A minibinder for an SRPBCC family protein from Bacteroidota

The binder covered a stretch of target helix, along with neighbouring strand residues, loops and the tail of the chain. This surface, on an SRPBCC family protein from Bacteroidota, mixed aromatic rings and exposed glycines with charged and polar side chains. All structures and binding outcomes described here came from computation, not experiment.

Target sequence: MSNTNYFKELQIAVSPNVVFKVITTEIDKWWTVHSNVANKLNDRLTVRFGETTVKEMLITELEENQNLTWKVTKAFIDIKELSKKDEWVNTEIKWTIKATDKGSQINFVHIGLTSEFECYNACKGGWNFFLNSLKQYLETGKGNPYIPE

Starting binder, 70 residues: NSLEELTQRVGLRYFTGAIDIDEFVDAIDEFSDEEVERILRIIKKQFELDDADYEYLKKLVKEARKKKRQ

Each step altered the best design so far, called the incumbent, and was compared with it. Changes such as T16D always refer to the binder.

Step 1. T16D replaced a threonine in the binder's first helix that rested against target Phe49 and Phe130. Predicted affinity was far lower, and no reliable complex emerged. A carboxylate is costly to strip of water, and these rings probably offered little in return.

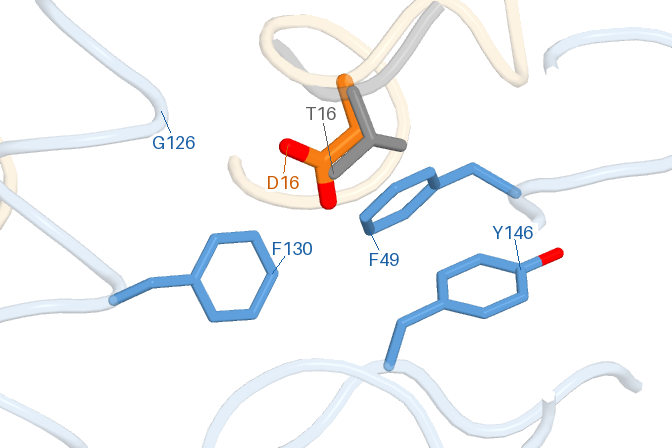
T16D beside target Phe49, Gly126, Phe130 and Tyr146, with the old side chain gray, the new one orange and target residues blue. Only one of the repeated predictions is pictured each time, with dashes for its possible hydrogen bonds; the text follows the consensus of the predictions, so the two can differ.

Step 2. Q8Y, R13Y and G17K came together. In helix 1, Gln8 had touched target Phe129 and hydrogen-bonded to Asn144, while Arg13 formed a salt bridge with target Glu149. Gly17, in the following loop, grazed target Thr53, Asp78 and Ile79. The variant ranked lower, with its placement uncertain. Lost polar contacts or added bulk could have been responsible.

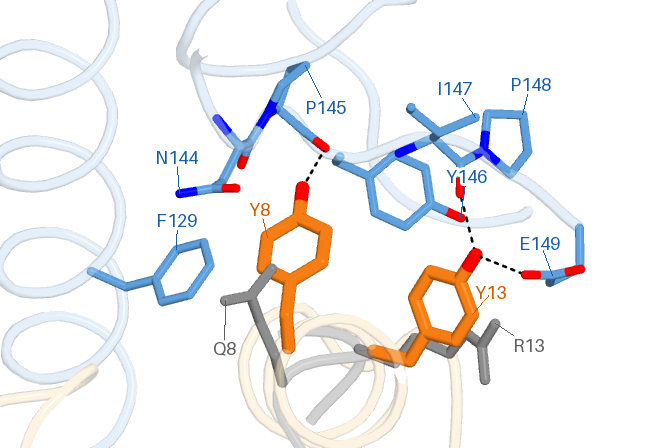
R13Y and Q8Y near target Phe129, Asn144 and Glu149.

Step 3. E48H altered the loop after helix 3, where Glu48 paired with target Lys8 and met Asn128 through both packing and a backbone hydrogen bond. Predicted binding was reduced, and the binder could not be placed reliably. Histidine, being mostly neutral, was probably a poor partner for the lysine.

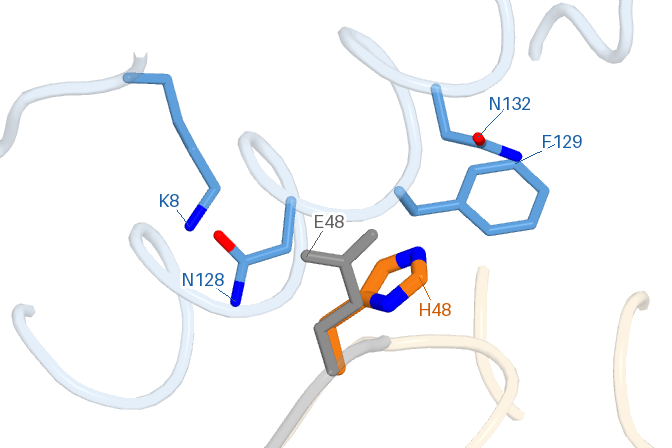
E48H near target Lys8, Asn128, Phe129 and Asn132.

Step 4. E48N put a short amide at the same position, opposite target Lys8 and Asn128. This variant also ranked lower and lacked a dependable bound structure. Two different polar replacements had now fallen short, suggesting that glutamate's charge, and perhaps its reach, mattered.

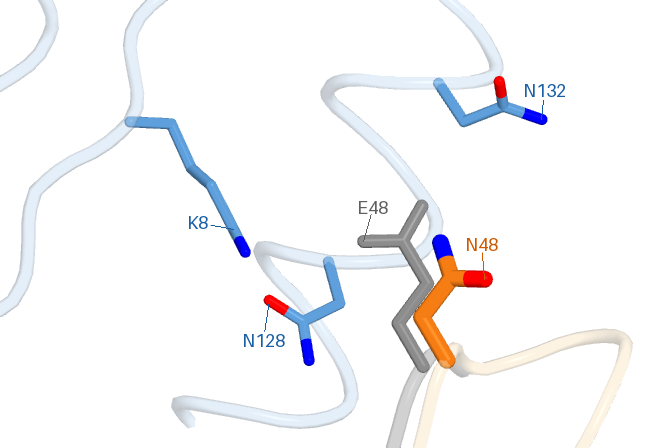
E48N near target Lys8, Asn128 and Asn132.

Step 5. A18T enlarged an alanine that lay against target Tyr146, in the loop after helix 1. Predicted binding was essentially unchanged, and the starting design remained the incumbent. The threonine only brushed target Phe49, Gly50 and Tyr146, while binder Asp22 lost its salt bridge to target Lys80. The extra bulk seemed tolerated but unproductive.

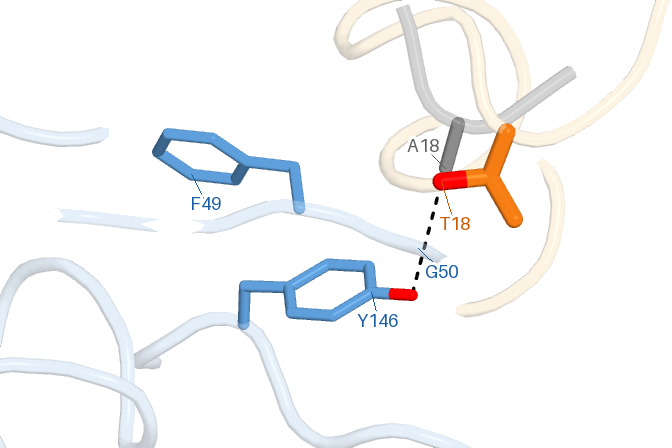
A18T beside target Phe49, Gly50 and Tyr146.

Step 6. L12K and R13M changed neighbours in helix 1. Leu12 had sat on target Phe129 and Phe130, and Arg13 had paired with target Glu149. The modelled interface improved, and both changes entered the incumbent. Lys12 kept the ring contacts and added a hydrogen bond to the backbone of target Pro145, plausibly because lysine combines a greasy stem with a polar tip. Met13 lay against Glu149, whose salt bridge passed to binder Arg9, and binder Gln8 lost its hydrogen bond to target Asn144. Neither change could be credited alone.

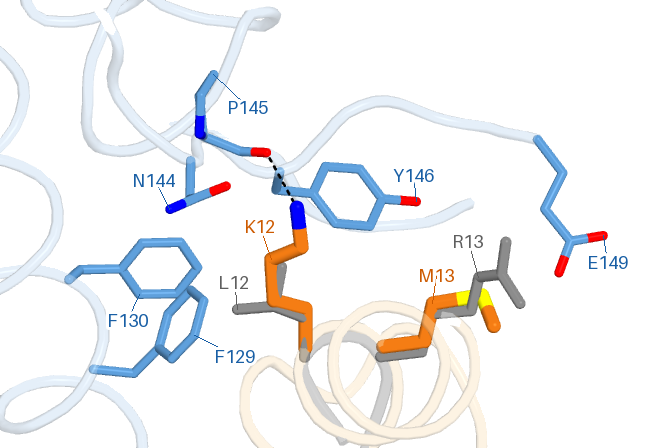
L12K and R13M near target Phe129, Phe130, Pro145 and Glu149.

Step 7. F15W, F47Y and L49I were combined. Phe15 in helix 1 touched target Ala122. Phe47 in helix 3 covered target Gly125 and Phe129, with a backbone hydrogen bond to Asn128, whereas the loop residue Leu49 had no lasting target contact. Predicted affinity fell sharply, and no trustworthy arrangement was found. Enlarging two rings that lay close to the target helix may have crowded it.

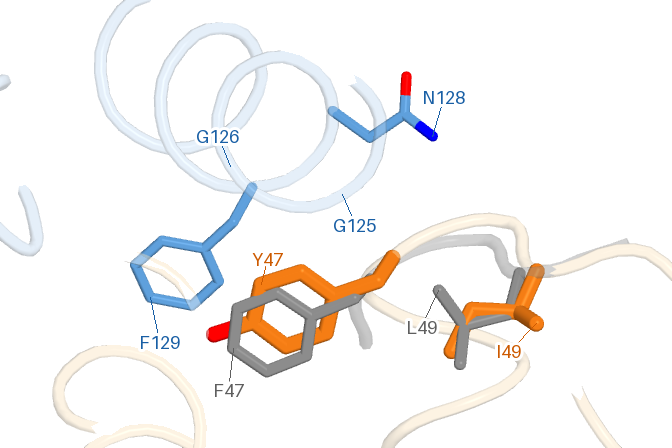
F47Y and L49I near target Gly125, Gly126, Asn128 and Phe129.

Step 8. F47L and D53V replaced the ring over target Gly125 and Phe129 and a helix 4 aspartate that bonded to target Asn121 and Lys124. The design ranked far lower, without a credible docking position. Leucine lacks a flat face and valine cannot form a salt bridge, so either loss might have contributed.

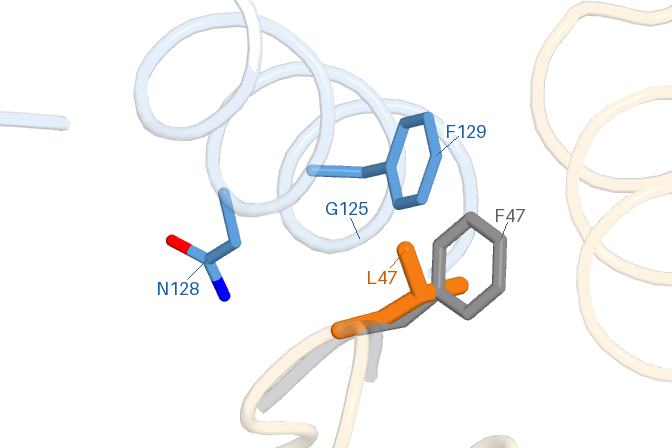
F47L near target Gly125, Asn128 and Phe129, with the variant laid onto the earlier design's pose.

Step 9. R9Y, K12R and Q46R were made together. Arg9 had paired with target Glu149, Lys12 had contacted target Phe129, Phe130 and the Pro145 backbone, and Gln46 in helix 3 had skimmed Phe129. The modelled interface deteriorated. Tyr9 packed against Glu149 and hydrogen-bonded to its backbone, but binder Met13 lost touch with that residue. Arg12 preserved the lysine's contacts, and Arg46 remained peripheral. The missing salt bridge was a plausible, unproven cause.

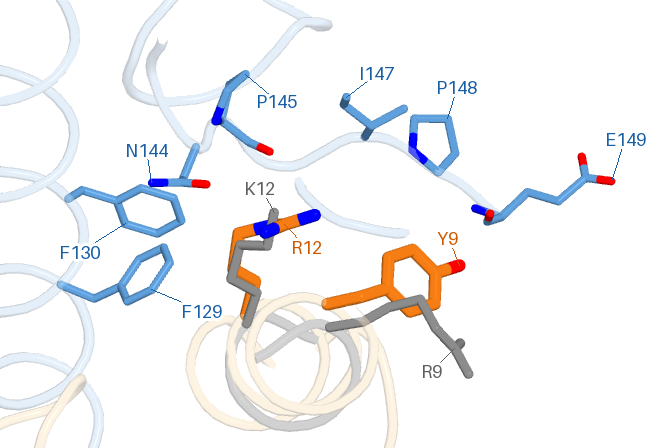
K12R and R9Y near target Phe129, Phe130, Pro145 and Glu149.

Step 10. F15S and T16Y changed the end of helix 1, where Phe15 met target Ala122 and Thr16 met target Phe49 and Phe130. Predicted binding was greatly reduced, leaving the binding mode unresolved. Serine would cover much less nonpolar surface, and tyrosine may have been too large for position 16.

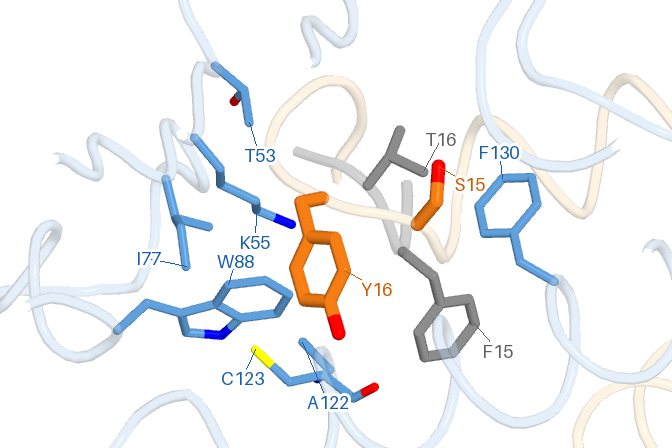
T16Y and F15S near target Thr53, Trp88, Ala122 and Phe130.

Step 11. F15W, A18S and D20Q altered the contacts with target Ala122, Tyr146 and Lys80, respectively, the last a salt bridge from the loop before helix 2. Predicted affinity was lower. Yet all three new residues made hydrogen bonds with the target: Trp15 to the Ala122 backbone, Ser18 to Tyr146, and Gln20 to the backbone of Asp78 and Lys80. Such bonds replace existing ones to water, so they may have brought little net gain.

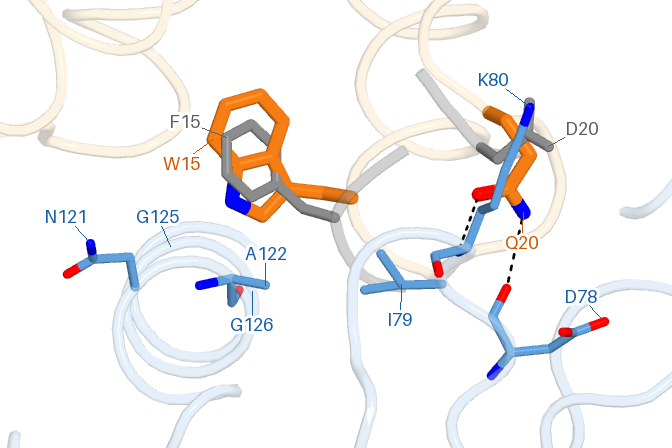
F15W and D20Q near target Asp78, Lys80, Ala122 and Gly125.

Step 12. A18E placed an acid where alanine touched target Tyr146. The result ranked below the incumbent. Glu18 reached target Gly50 and hydrogen-bonded to Tyr146, while binder Asp53 lost its hydrogen bond to target Asn121. Since neutral threonine had been tolerated, partly burying a charge may have been the cost.

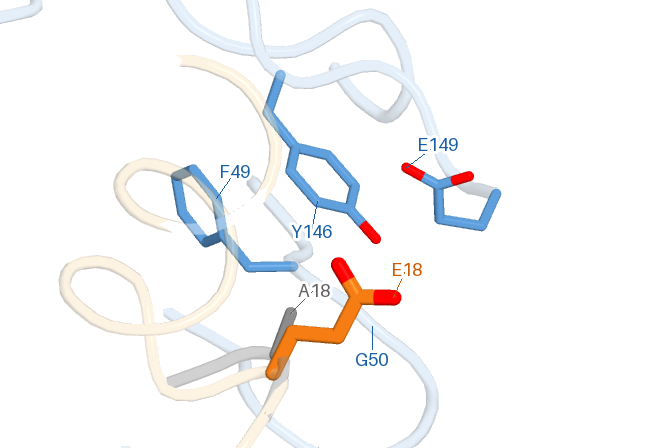
A18E near target Phe49, Gly50, Tyr146 and Glu149.

Step 13. T16G removed the side chain that leaned on target Phe49 and Phe130. Predicted affinity was far higher, and the change was carried forward. Gly16 made only faint contact with target Phe49 and Thr53, but binder Ala18 now packed against Phe49 and binder Asp20 against target Ile79. The gain came even though Asp20 lost its salt bridge to target Lys80 and lay near the like-charged Glu81, and binder Met13 left target Glu149. Glycine probably let the helix end and loop settle more closely, which would also fit the results with aspartate and tyrosine.

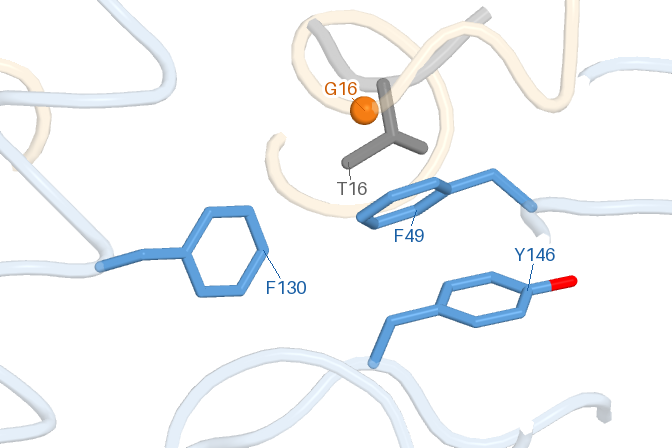
T16G beside target Phe49, Phe130 and Tyr146.

Step 14. D22Y and F47L replaced a helix 2 aspartate paired with target Lys80 and the ring covering target Gly125 and Phe129. The variant ranked much lower and had no well-defined placement. Both designs containing Leu47 had fared badly, casting suspicion on it, although each had also lost a salt-bridging aspartate.

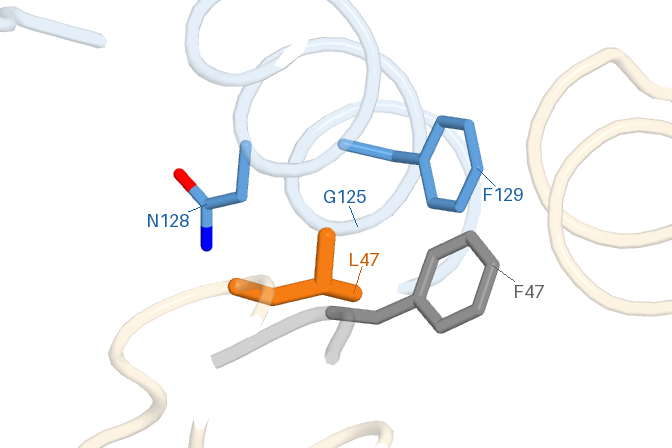
F47L near target Gly125, Asn128 and Phe129.

Step 15. I21L, Q46L and Y56R touched three helices. Ile21 in helix 2 lay against target Glu81 and hydrogen-bonded to it through the backbone, while Gln46 and Tyr56 (helix 4) only grazed target Phe129 and Asn121, respectively. Predicted binding was improved, and all three changes joined the incumbent. Leu21 kept only the backbone bond, Leu46 packed against Phe129, and Arg56 stayed marginal. Binder Gln8 and Lys12 gained hydrogen bonds to target Asn144, while binder Asp53 lost one to Asn121. Better nonpolar cover of Phe129 may have helped, though no change was tested alone.

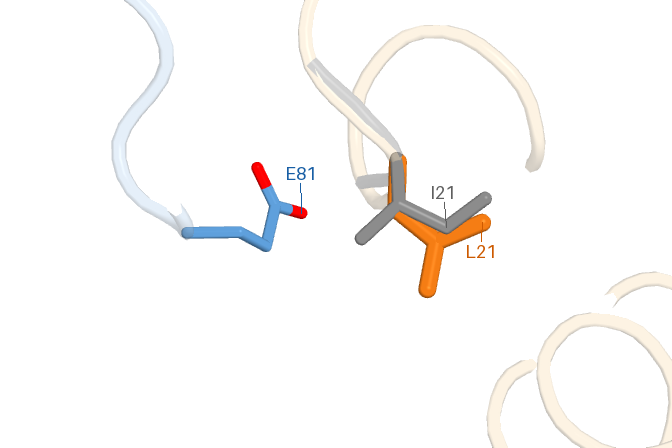
I21L beside target Glu81.

Step 16. F47N exchanged the ring over target Gly125 and Phe129 for a small amide. The modelled interface deteriorated severely. Asn47 retained the backbone bond to target Asn128 and touched Phe129, but no longer covered Gly125. Binder Phe15 shifted from target Ala122 to Phe129, and binder Gln8 lost its bond to target Asn144. Glycine leaves a flat patch on a helix, and phenylalanine probably suited it better than the polar or branched alternatives tried.

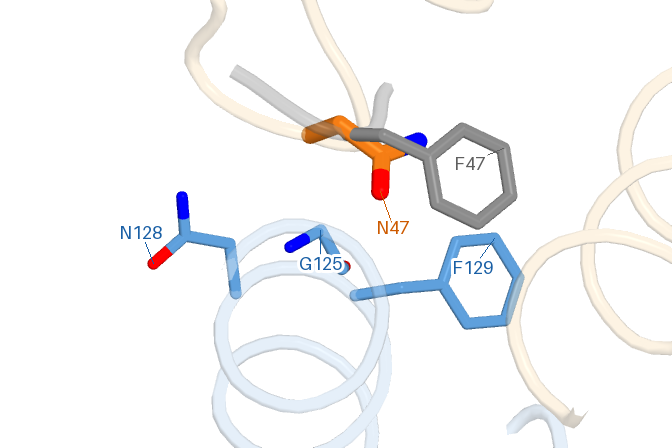
F47N near target Gly125, Asn128 and Phe129.

Step 17. G16W put the largest side chain where glycine had scarcely met target Phe49 and Thr53. Predicted affinity dropped steeply. Trp16 reached deep among target Trp31, Phe49, Trp88, Cys123, Gly126, Trp127 and Phe130, but binder Lys12, Asp20 and Leu21 lost contacts with target Asn144, Ile79 and Glu81, respectively. Accommodating the ring apparently disturbed the surrounding fit, despite its extensive packing.

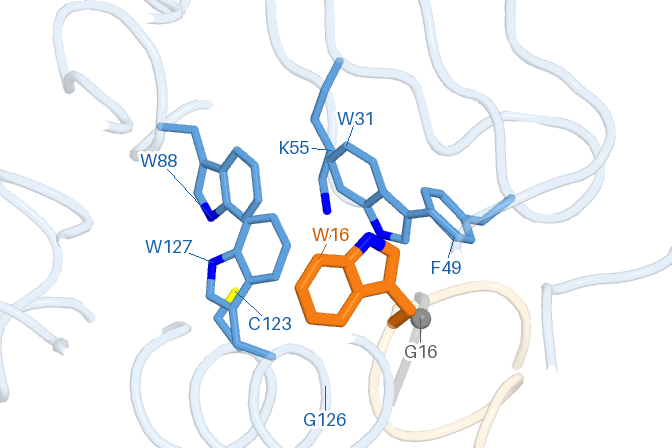
G16W among target Trp31, Phe49, Trp88, Cys123 and Trp127.

The best design was the one from step 15, carrying L12K, R13M, T16G, I21L, Q46L and Y56R. It ranked far higher than the start, and its interface was predicted with confidence.

Final binder: NSLEELTQRVGKMYFGGAIDLDEFVDAIDEFSDEEVERILRIIKKLFELDDADYERLKKLVKEARKKKRQ

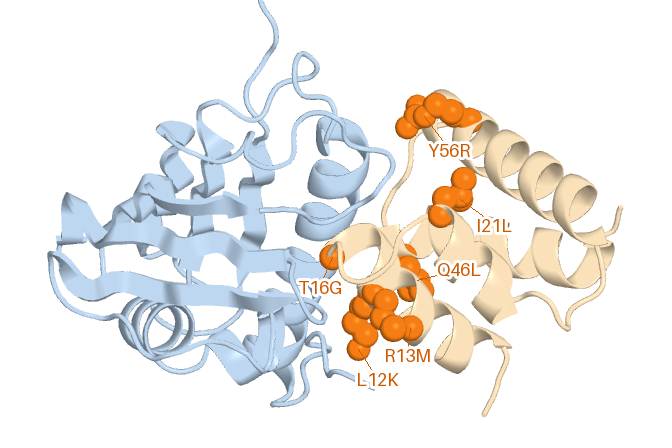
The whole final complex, with the target pale blue, the binder pale orange and side chains that differ from the start as orange spheres.

The predictions favored a nonpolar centre laid over the target helix: binder Phe47 on target Gly125 and Phe129, Phe15 on Ala122 and Gly125, and Leu46 beside Phe129. They favored glycine at binder position 16, with a small neutral residue at 18 against target Phe49 and Tyr146. At position 12, lysine's stem covered target Phe129 and Phe130 while the residue also bonded to Asn144 and Pro145, although lysine and Leu46 each arrived with other changes.

Around that centre, the preferred design matched the target's charges, with binder Glu48 facing target Lys8, Asp50 and Asp53 facing Lys124, and Arg9 facing Glu149. Only the Glu48 pairing was tested by single changes. The predictions argued against bulk or charge at binder position 16, an acid at 18, and giving up the phenylalanine at 47 or the glutamate at 48. Extra contacts at one position were no guarantee of a better predicted fit.